Designing a nanobody against a CheX-like protein

The target, a chemotaxis phosphatase CheX-like domain-containing protein from Lachnospiraceae, poses a mixed chemical problem. Its site combines a helix bearing both arginines and hydrophobic residues, a strand with backbone groups available for hydrogen bonding, and a charged loop. Every structure here is computed rather than measured, and each outcome reflects how a prediction model rates the interface.

Target sequence: MEDIRDILRIPGREVMAVTKILAGVDLEKIDSKQCRDSDIITVMIHTRGFFLANIRCEMNHDMYRQILSGMYGGGMPPEEERALYINEYMNVVCGRIVSKINTLTDSVSKLSVPEYFGENDPDYGRDEQAYHIMLVYRNGQGFVRFIIQFEFQQNGGDDV

Starting nanobody: QLQLQESGPGLVKPSETLSLTCTVSGGSVTDGDYLWSWIRQPPGKGLEWIGHIWEGVVEIYNPSLENRVTISVDTSKNQFSLKLSSVTAADTAVYYCARINVLNMFTLDYDYRGQGTLVTVSS

Backbone model:
Amino acid sequence: MEDIRDILRIPGREVMAVTKILAGVDLEKIDSKQCRDSDIITVMIHTRGFFLANIRCEMNHDMYRQILSGMYGGGMPPEEERALYINEYMNVVCGRIVSKINTLTDSVSKLSVPEYFGENDPDYGRDEQAYHIMLVYRNGQGFVRFIIQFEFQQNGGDDV
Amino acid sequence: QLQLQESGPGLVKPSETLSLTCTVSGGSVTDGDYLWSWIRQPPGKGLEWIGHIWEGVVEIYNPSLENRVTISVDTSKNQFSLKLSSVTAADTAVYYCARINVLNMFTLDYDYRGQGTLVTVSS
Repeated sequence: MEDIRDILRIPGREVMAVTKILAGVDLEKIDSKQCRDSDIITVMIHTRGFFLANIRCEMNHDMYRQILSGMYGGGMPPEEERALYINEYMNVVCGRIVSKINTLTDSVSKLSVPEYFGENDPDYGRDEQAYHIMLVYRNGQGFVRFIIQFEFQQNGGDDV
Repeated sequence: QLQLQESGPGLVKPSETLSLTCTVSGGSVTDGDYLWSWIRQPPGKGLEWIGHIWEGVVEIYNPSLENRVTISVDTSKNQFSLKLSSVTAADTAVYYCARINVLNMFTLDYDYRGQGTLVTVSS
């Protein structure tokens, strides 16, 4: 695939850009061994079509607070609204990733709605034969991790 | 010209972490034309890819191992490393570091491979 270098760069660029635009948070790329694993908030989304993916976003509570506060305009939204903000963040990040991949590859892929799990750890996508890209970012004590399990389907556009 | 050399302990106890380093000569571990890879061959079996690292920061893993594996780069030493946690006897294998042109990542067509190092998981 001649586009593979450009495809591999899209997720990281969009994560950083959307996080800055929506929440005012400047992310720094770190490697996966530099982040902590306790008290993780999880939200997931999947795609259908040419770019077939399961995308998992994990963040610690510090990053969760930074994103929510930035999107809300300071302070924290009411508890019952917080999942909606995180789902919107995930939707915008992943929507831009899919849109740019579609344009780059002249293909069709569609994004599901986000599914918020909170501190639950869902068993999702473990048995698929797919490549896993892992991207980890921080700001201060906050970190966010994106795990993208993906493949390309030559004739997958029929489902979108 | 390009040389890849694996190093690390040949014996690891069950439940501990297997740790290997690949030293690269005649090329750069951050060269965006290439994926820098770990593969292994268990006794009497074929090659199994473990994962790649690209441009020092993009980690790409075999889904069967993802939860236990980390690949990282030390650019100052021009090295990349494998850590595989919670090992069992099933992780006994010859481990190789390797290079792939990024355009060939889906075919796993390695153009250079190290000599390999046997790691035995045993009490």

Numbering is sequential along each chain and follows no antibody scheme. In the starting model, binder D33 and E55 form salt bridges with target R5 and R9, respectively. The binder's CDR2 pairs with the backbone of target H132 and M134, while CDR3 covers target I4, Y131 and F152. Each variant makes one replacement in the baseline, the best design so far.

The first variant changes L to W at position 103 in CDR3, where leucine only grazes target M1, E2, I4 and R5. Predicted affinity decreases sharply. The model finds no reliable binding arrangement, so the cause is uncertain, though tryptophan may be too bulky beside the start of the helix.

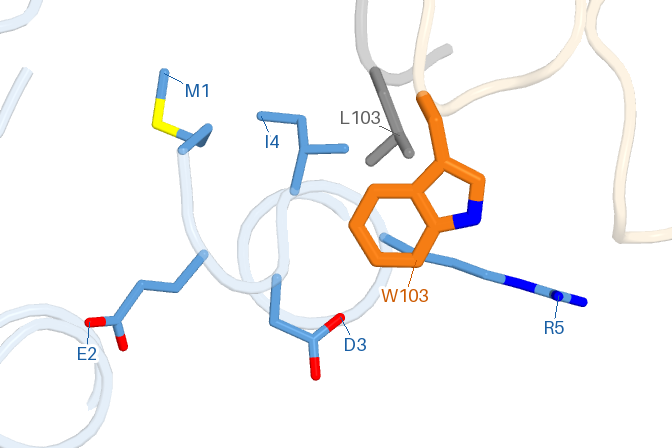
L to W at position 103 near target M1 through R5, with the old side chain gray, the new one orange and target residues blue. In every panel, a dashed line is a polar contact in that particular model; the discussion ignores those that don't recur across predictions.

Binder E59 in CDR2 hydrogen bonds to the side chain and backbone of target S32, and pairs backbone to backbone with target M134. Changing E to R at position 59 is predicted to be very damaging. No dependable complex emerges, but a positive charge may be unwelcome near target K29.

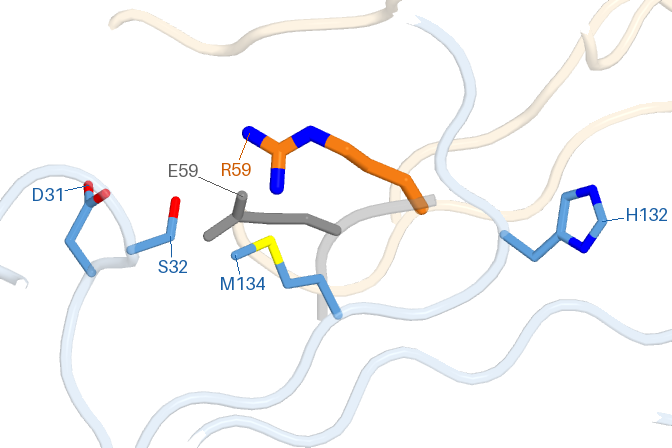
E to R at position 59, with target D31, S32, H132 and M134.

With E to N at position 59, a shorter, neutral amide replaces the carboxylate that bonds to target S32. Predicted affinity decreases, and the new contacts cannot be assigned. Asparagine's low preference for strands might weaken the pairing with target M134.

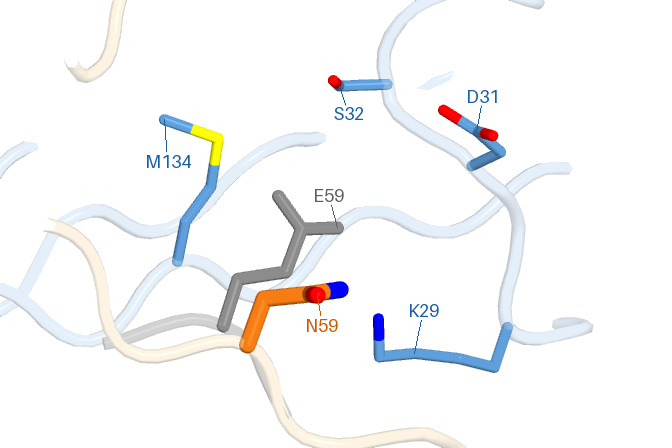
E to N at position 59, beside target K29, D31, S32 and M134.

Next comes W to R at position 54, where the CDR2 tryptophan lies against target R5, L8 and R9. The result is a large decrease in predicted affinity, with no trustworthy placement of the binder. An aromatic ring can rest on leucine and on arginine side chains, whereas another arginine probably brings repulsion.

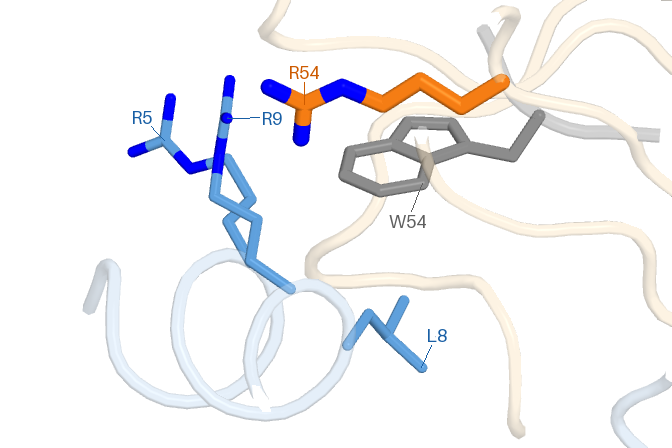
W to R at position 54, with target R5, L8 and R9.

Changing E to I at position 59 removes the side chain that hydrogen bonds to target S32. This is predicted to be tolerated, with no clear gain, so the baseline keeps glutamate. Isoleucine preserves the backbone pairing with target M134 and rests against target D31. Binder I60, M105 and F106 gain contacts with target I133, L8 and F150, respectively, while binder E66 leaves target M134. The added packing may offset the lost hydrogen bonds.

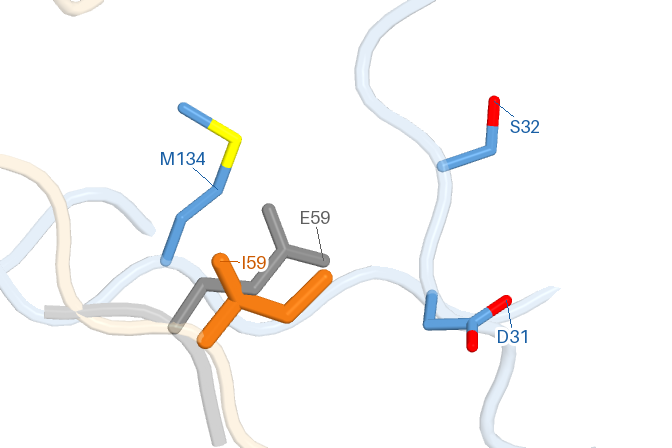
E to I at position 59, near target D31, S32 and M134.

In CDR3, binder V102 sits against target R5. On changing V to F at position 102, predicted affinity decreases. The binder's placement becomes uncertain, perhaps because the ring needs more room than the helix allows.

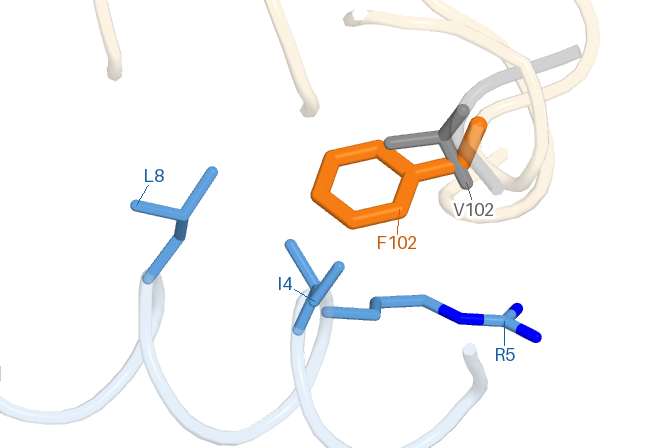
V to F at position 102, with target I4, R5 and L8.

The replacement V to K at position 102 puts a long, charged side chain at the same contact with target R5. It is predicted to be severely damaging. There is no reliable structure to inspect, but repulsion from that arginine is a plausible contributor.

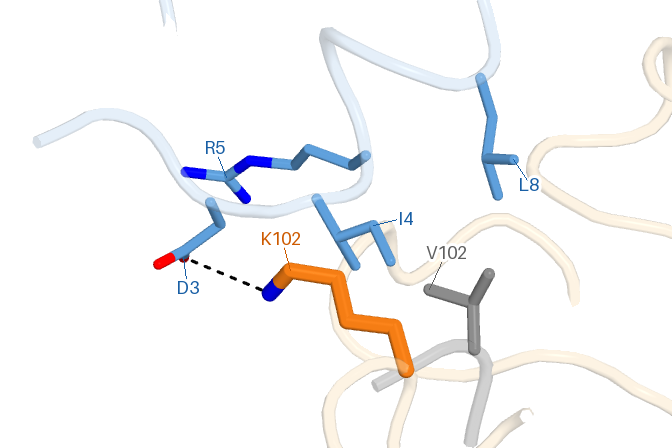
V to K at position 102, beside target D3, I4, R5 and L8.

Changing F to Y at position 106 adds a hydroxyl to the CDR3 ring that contacts target I4, Y131 and F152. Predicted affinity decreases, and the model settles on no convincing complex. A hydroxyl is costly to remove from water, which may count against it in this largely hydrophobic patch.

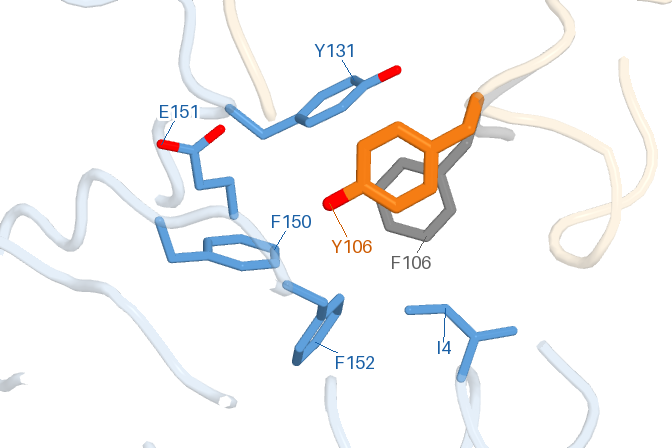
F to Y at position 106, overlaid on the earlier design's pose, with target I4, Y131, F150, E151 and F152.

The neighboring binder residue, M105, nestles against target I4 and Y131. With M to E at position 105, predicted affinity decreases greatly. The new contacts are unresolved, but a carboxylate is probably a poor substitute for methionine's flexible, nonpolar surface.

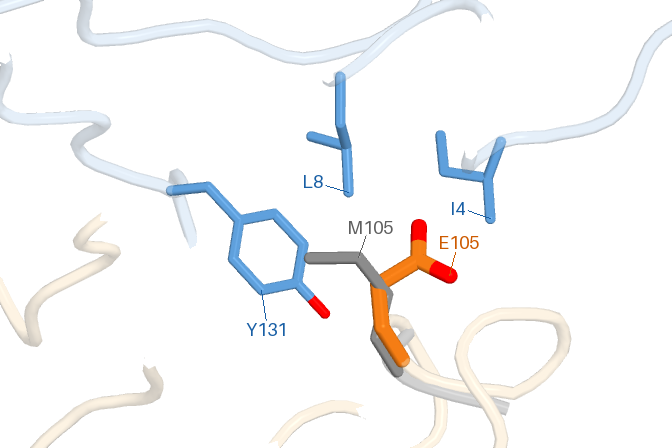
M to E at position 105, with target I4, L8 and Y131.

Another CDR3 variant changes L to Q at position 108, where leucine has no consistent contact with the target. This is predicted to be advantageous, and Q108 enters the baseline. Glutamine only brushes target Y131, but binder E59 gains a salt bridge with target K29, and binder V102 and F106 reach target I4 and F150, respectively. The benefit may be indirect, through a shift in how the loop sits.

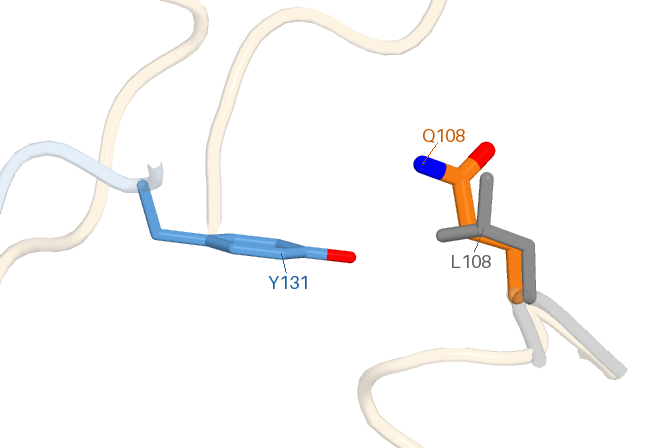
L to Q at position 108, beside target Y131.

Binder V57 in CDR2 touches target K29 and makes a backbone hydrogen bond to it. Changing V to R at position 57 decreases predicted affinity relative to the new baseline. The arginine ends up near target R9 and R13, suggesting repulsion between like charges.

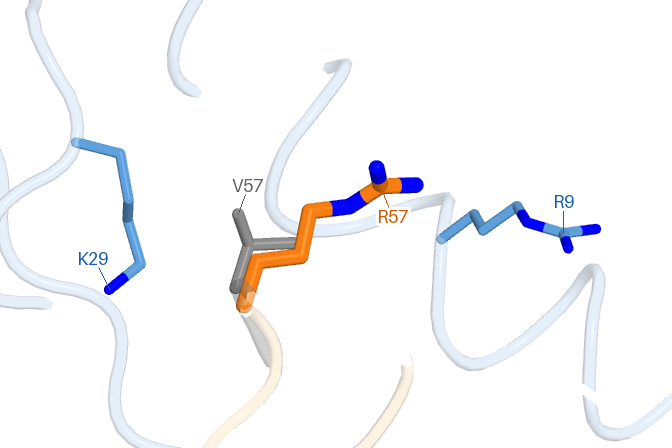
V to R at position 57, with target R9 and K29.

The replacement F to Q at position 106 removes the ring that now contacts target I4, Y131, F150 and F152. It is predicted to be damaging. Glutamine stays against Y131, with a backbone hydrogen bond to it, but loses the rest of the patch. That bond apparently cannot make up for the missing hydrophobic coverage.

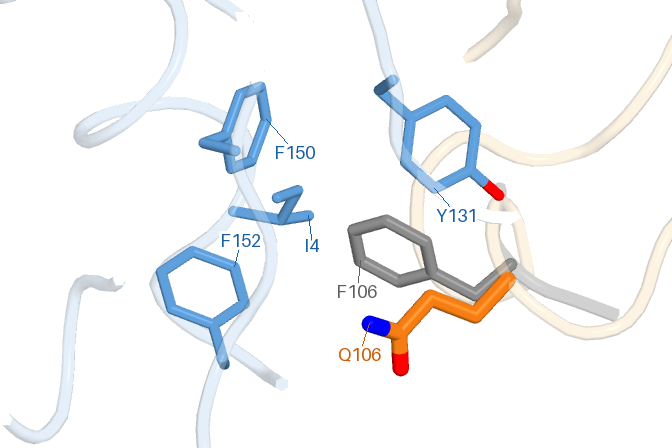
F to Q at position 106, among target I4, Y131, F150 and F152.

With V to W at position 57, a large aromatic residue replaces the valine beside target K29. Predicted affinity increases, and W57 joins Q108 in the baseline. Tryptophan keeps contact with K29 and extends to target G12, L135 and Y137. Binder V58 and I60 also meet target L135 and I133, respectively. This broader packing probably outweighs the loss of binder E59's salt bridge and of binder V102's contact with target I4.

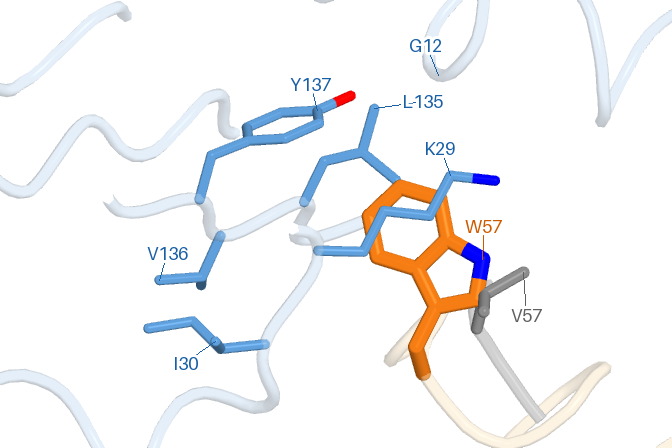
V to W at position 57, with target G12, K29, L135 and Y137.

Binder Y61 pairs through its backbone with target H132. Changing Y to T at position 61 brings a steep decrease in predicted affinity. The pairing survives, yet binder E59 loses its packing and its bond to the backbone at target S32, and binder E66 loses its hydrogen bond to target H132. The tyrosine ring may therefore help position its neighbors.

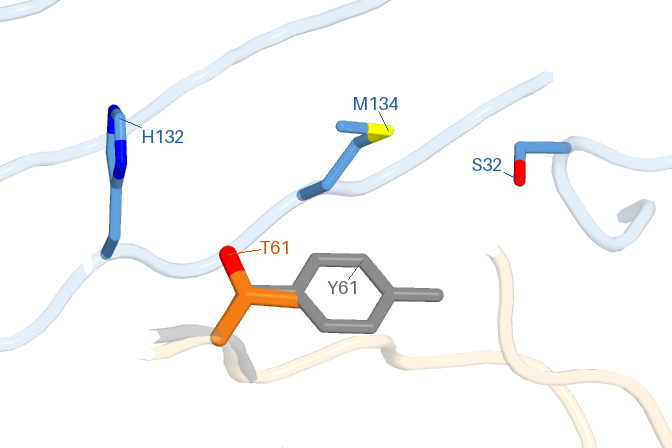
Y to T at position 61, near target S32, H132 and M134.

The replacement E to I at position 59 now recurs in the baseline carrying W57 and Q108, where glutamate bonds to target S32 despite lying near the negative target D31. This time it is predicted to be strongly damaging. Isoleucine retains only the backbone pairing with target M134. Binder I71 gains a backbone hydrogen bond to target S32, but binder I60 leaves target I133. The packing gains seen earlier do not recur, which may explain why the same replacement fares differently in this background.

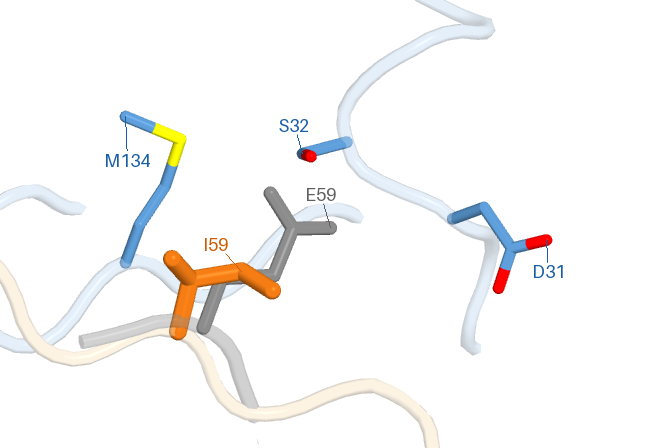
E to I at position 59, with target D31, S32 and M134.

Also revisited is F to Y at position 106, where phenylalanine covers target I4, Y131, F150 and F152. Predicted affinity decreases sharply. Tyrosine remains against Y131 and hydrogen bonds to the backbone of F150, but the other packing disappears. Satisfying the hydroxyl may draw the ring out of its hydrophobic seat.

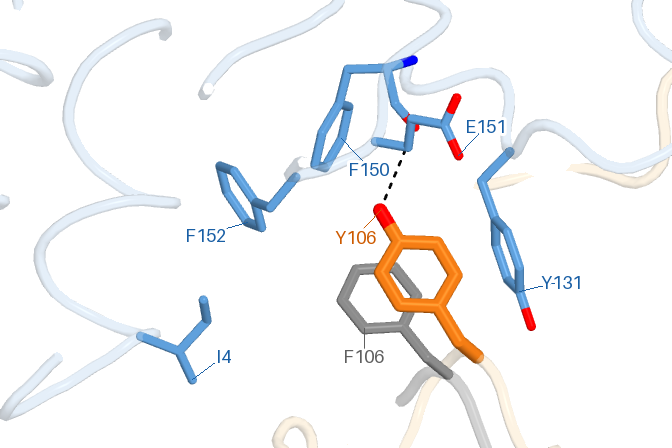
F to Y at position 106, beside target I4, Y131, F150, E151 and F152.

Changing V to L at position 102 lengthens the side chain that touches target R5. This is predicted to be highly damaging, although leucine contacts both target I4 and R5. The contacts do not explain the loss. Together with the phenylalanine and lysine variants, it suggests a need for valine's compact shape.

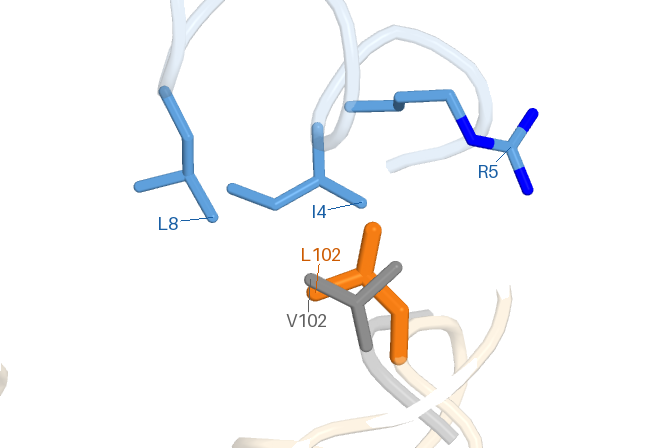
V to L at position 102, with target I4, R5 and L8.

With W to F at position 54, a smaller aromatic residue replaces the tryptophan on target R5, L8 and R9. Predicted affinity increases, and F54 is carried forward. Phenylalanine keeps the same partners, while binder G32 gains a backbone hydrogen bond to target R5. Target K29 gains a backbone hydrogen bond from binder W57 and a salt bridge with binder E59. Binder W57, V58 and I60 lose contact with target Y137, L135 and I133, respectively. The smaller ring may let nearby loops settle into better polar contacts.

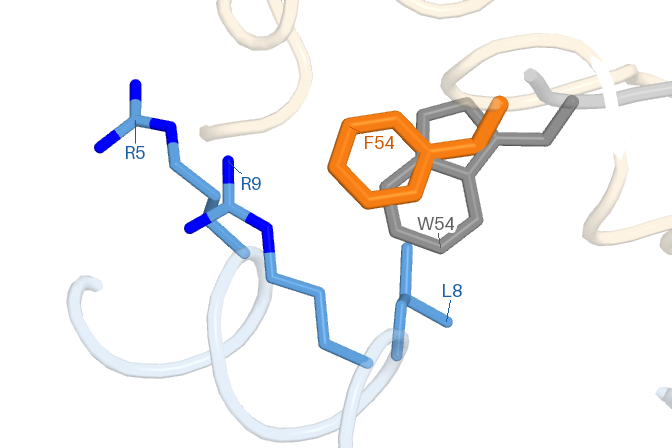
W to F at position 54, with target R5, L8 and R9.

The best design overall combines L to Q at position 108, V to W at position 57 and W to F at position 54. Its interface is modelled with confidence, and its predicted affinity is far above that of the starting nanobody.

Final sequence: QLQLQESGPGLVKPSETLSLTCTVSGGSVTDGDYLWSWIRQPPGKGLEWIGHIFEGWVEIYNPSLENRVTISVDTSKNQFSLKLSSVTAADTAVYYCARINVLNMFTQDYDYRGQGTLVTVSS

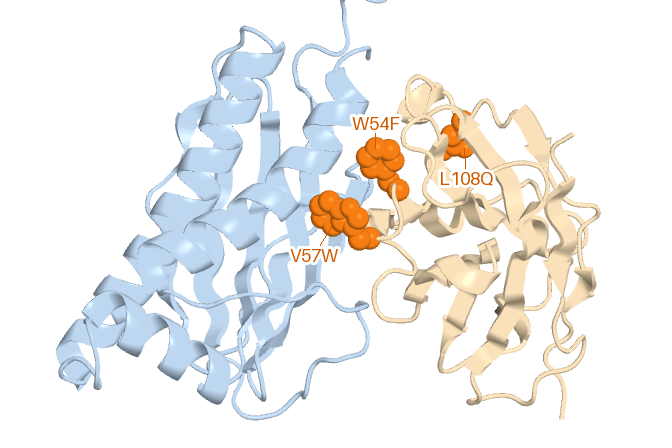
The final complex, with the target pale blue, the binder pale orange and the side chains that differ from the start as orange spheres.

The predictions favor a binder that meets the target's arginine-bearing helix with acidic and aromatic residues. Binder D33 and E55 supply the salt bridges, position 54 does best with phenylalanine among the residues tried, and tryptophan at 57 spans target G12, K29 and L135. Along the target strand, the models favor backbone pairing through binder positions 59 and 61, with glutamate at 59 to engage target K29 and S32, and tyrosine retained at 61.

In CDR3, the predictions favor compact valine at 102, methionine at 105 and phenylalanine at 106, which together cover target R5 and the hydrophobic patch around target I4 and Y131. Glutamine suits the peripheral position 108. The changes they disfavor are positive charge at binder positions 54, 57, 59 and 102, extra bulk at 102 and 103, and charged or polar groups in place of the nonpolar side chains at 105 and 106.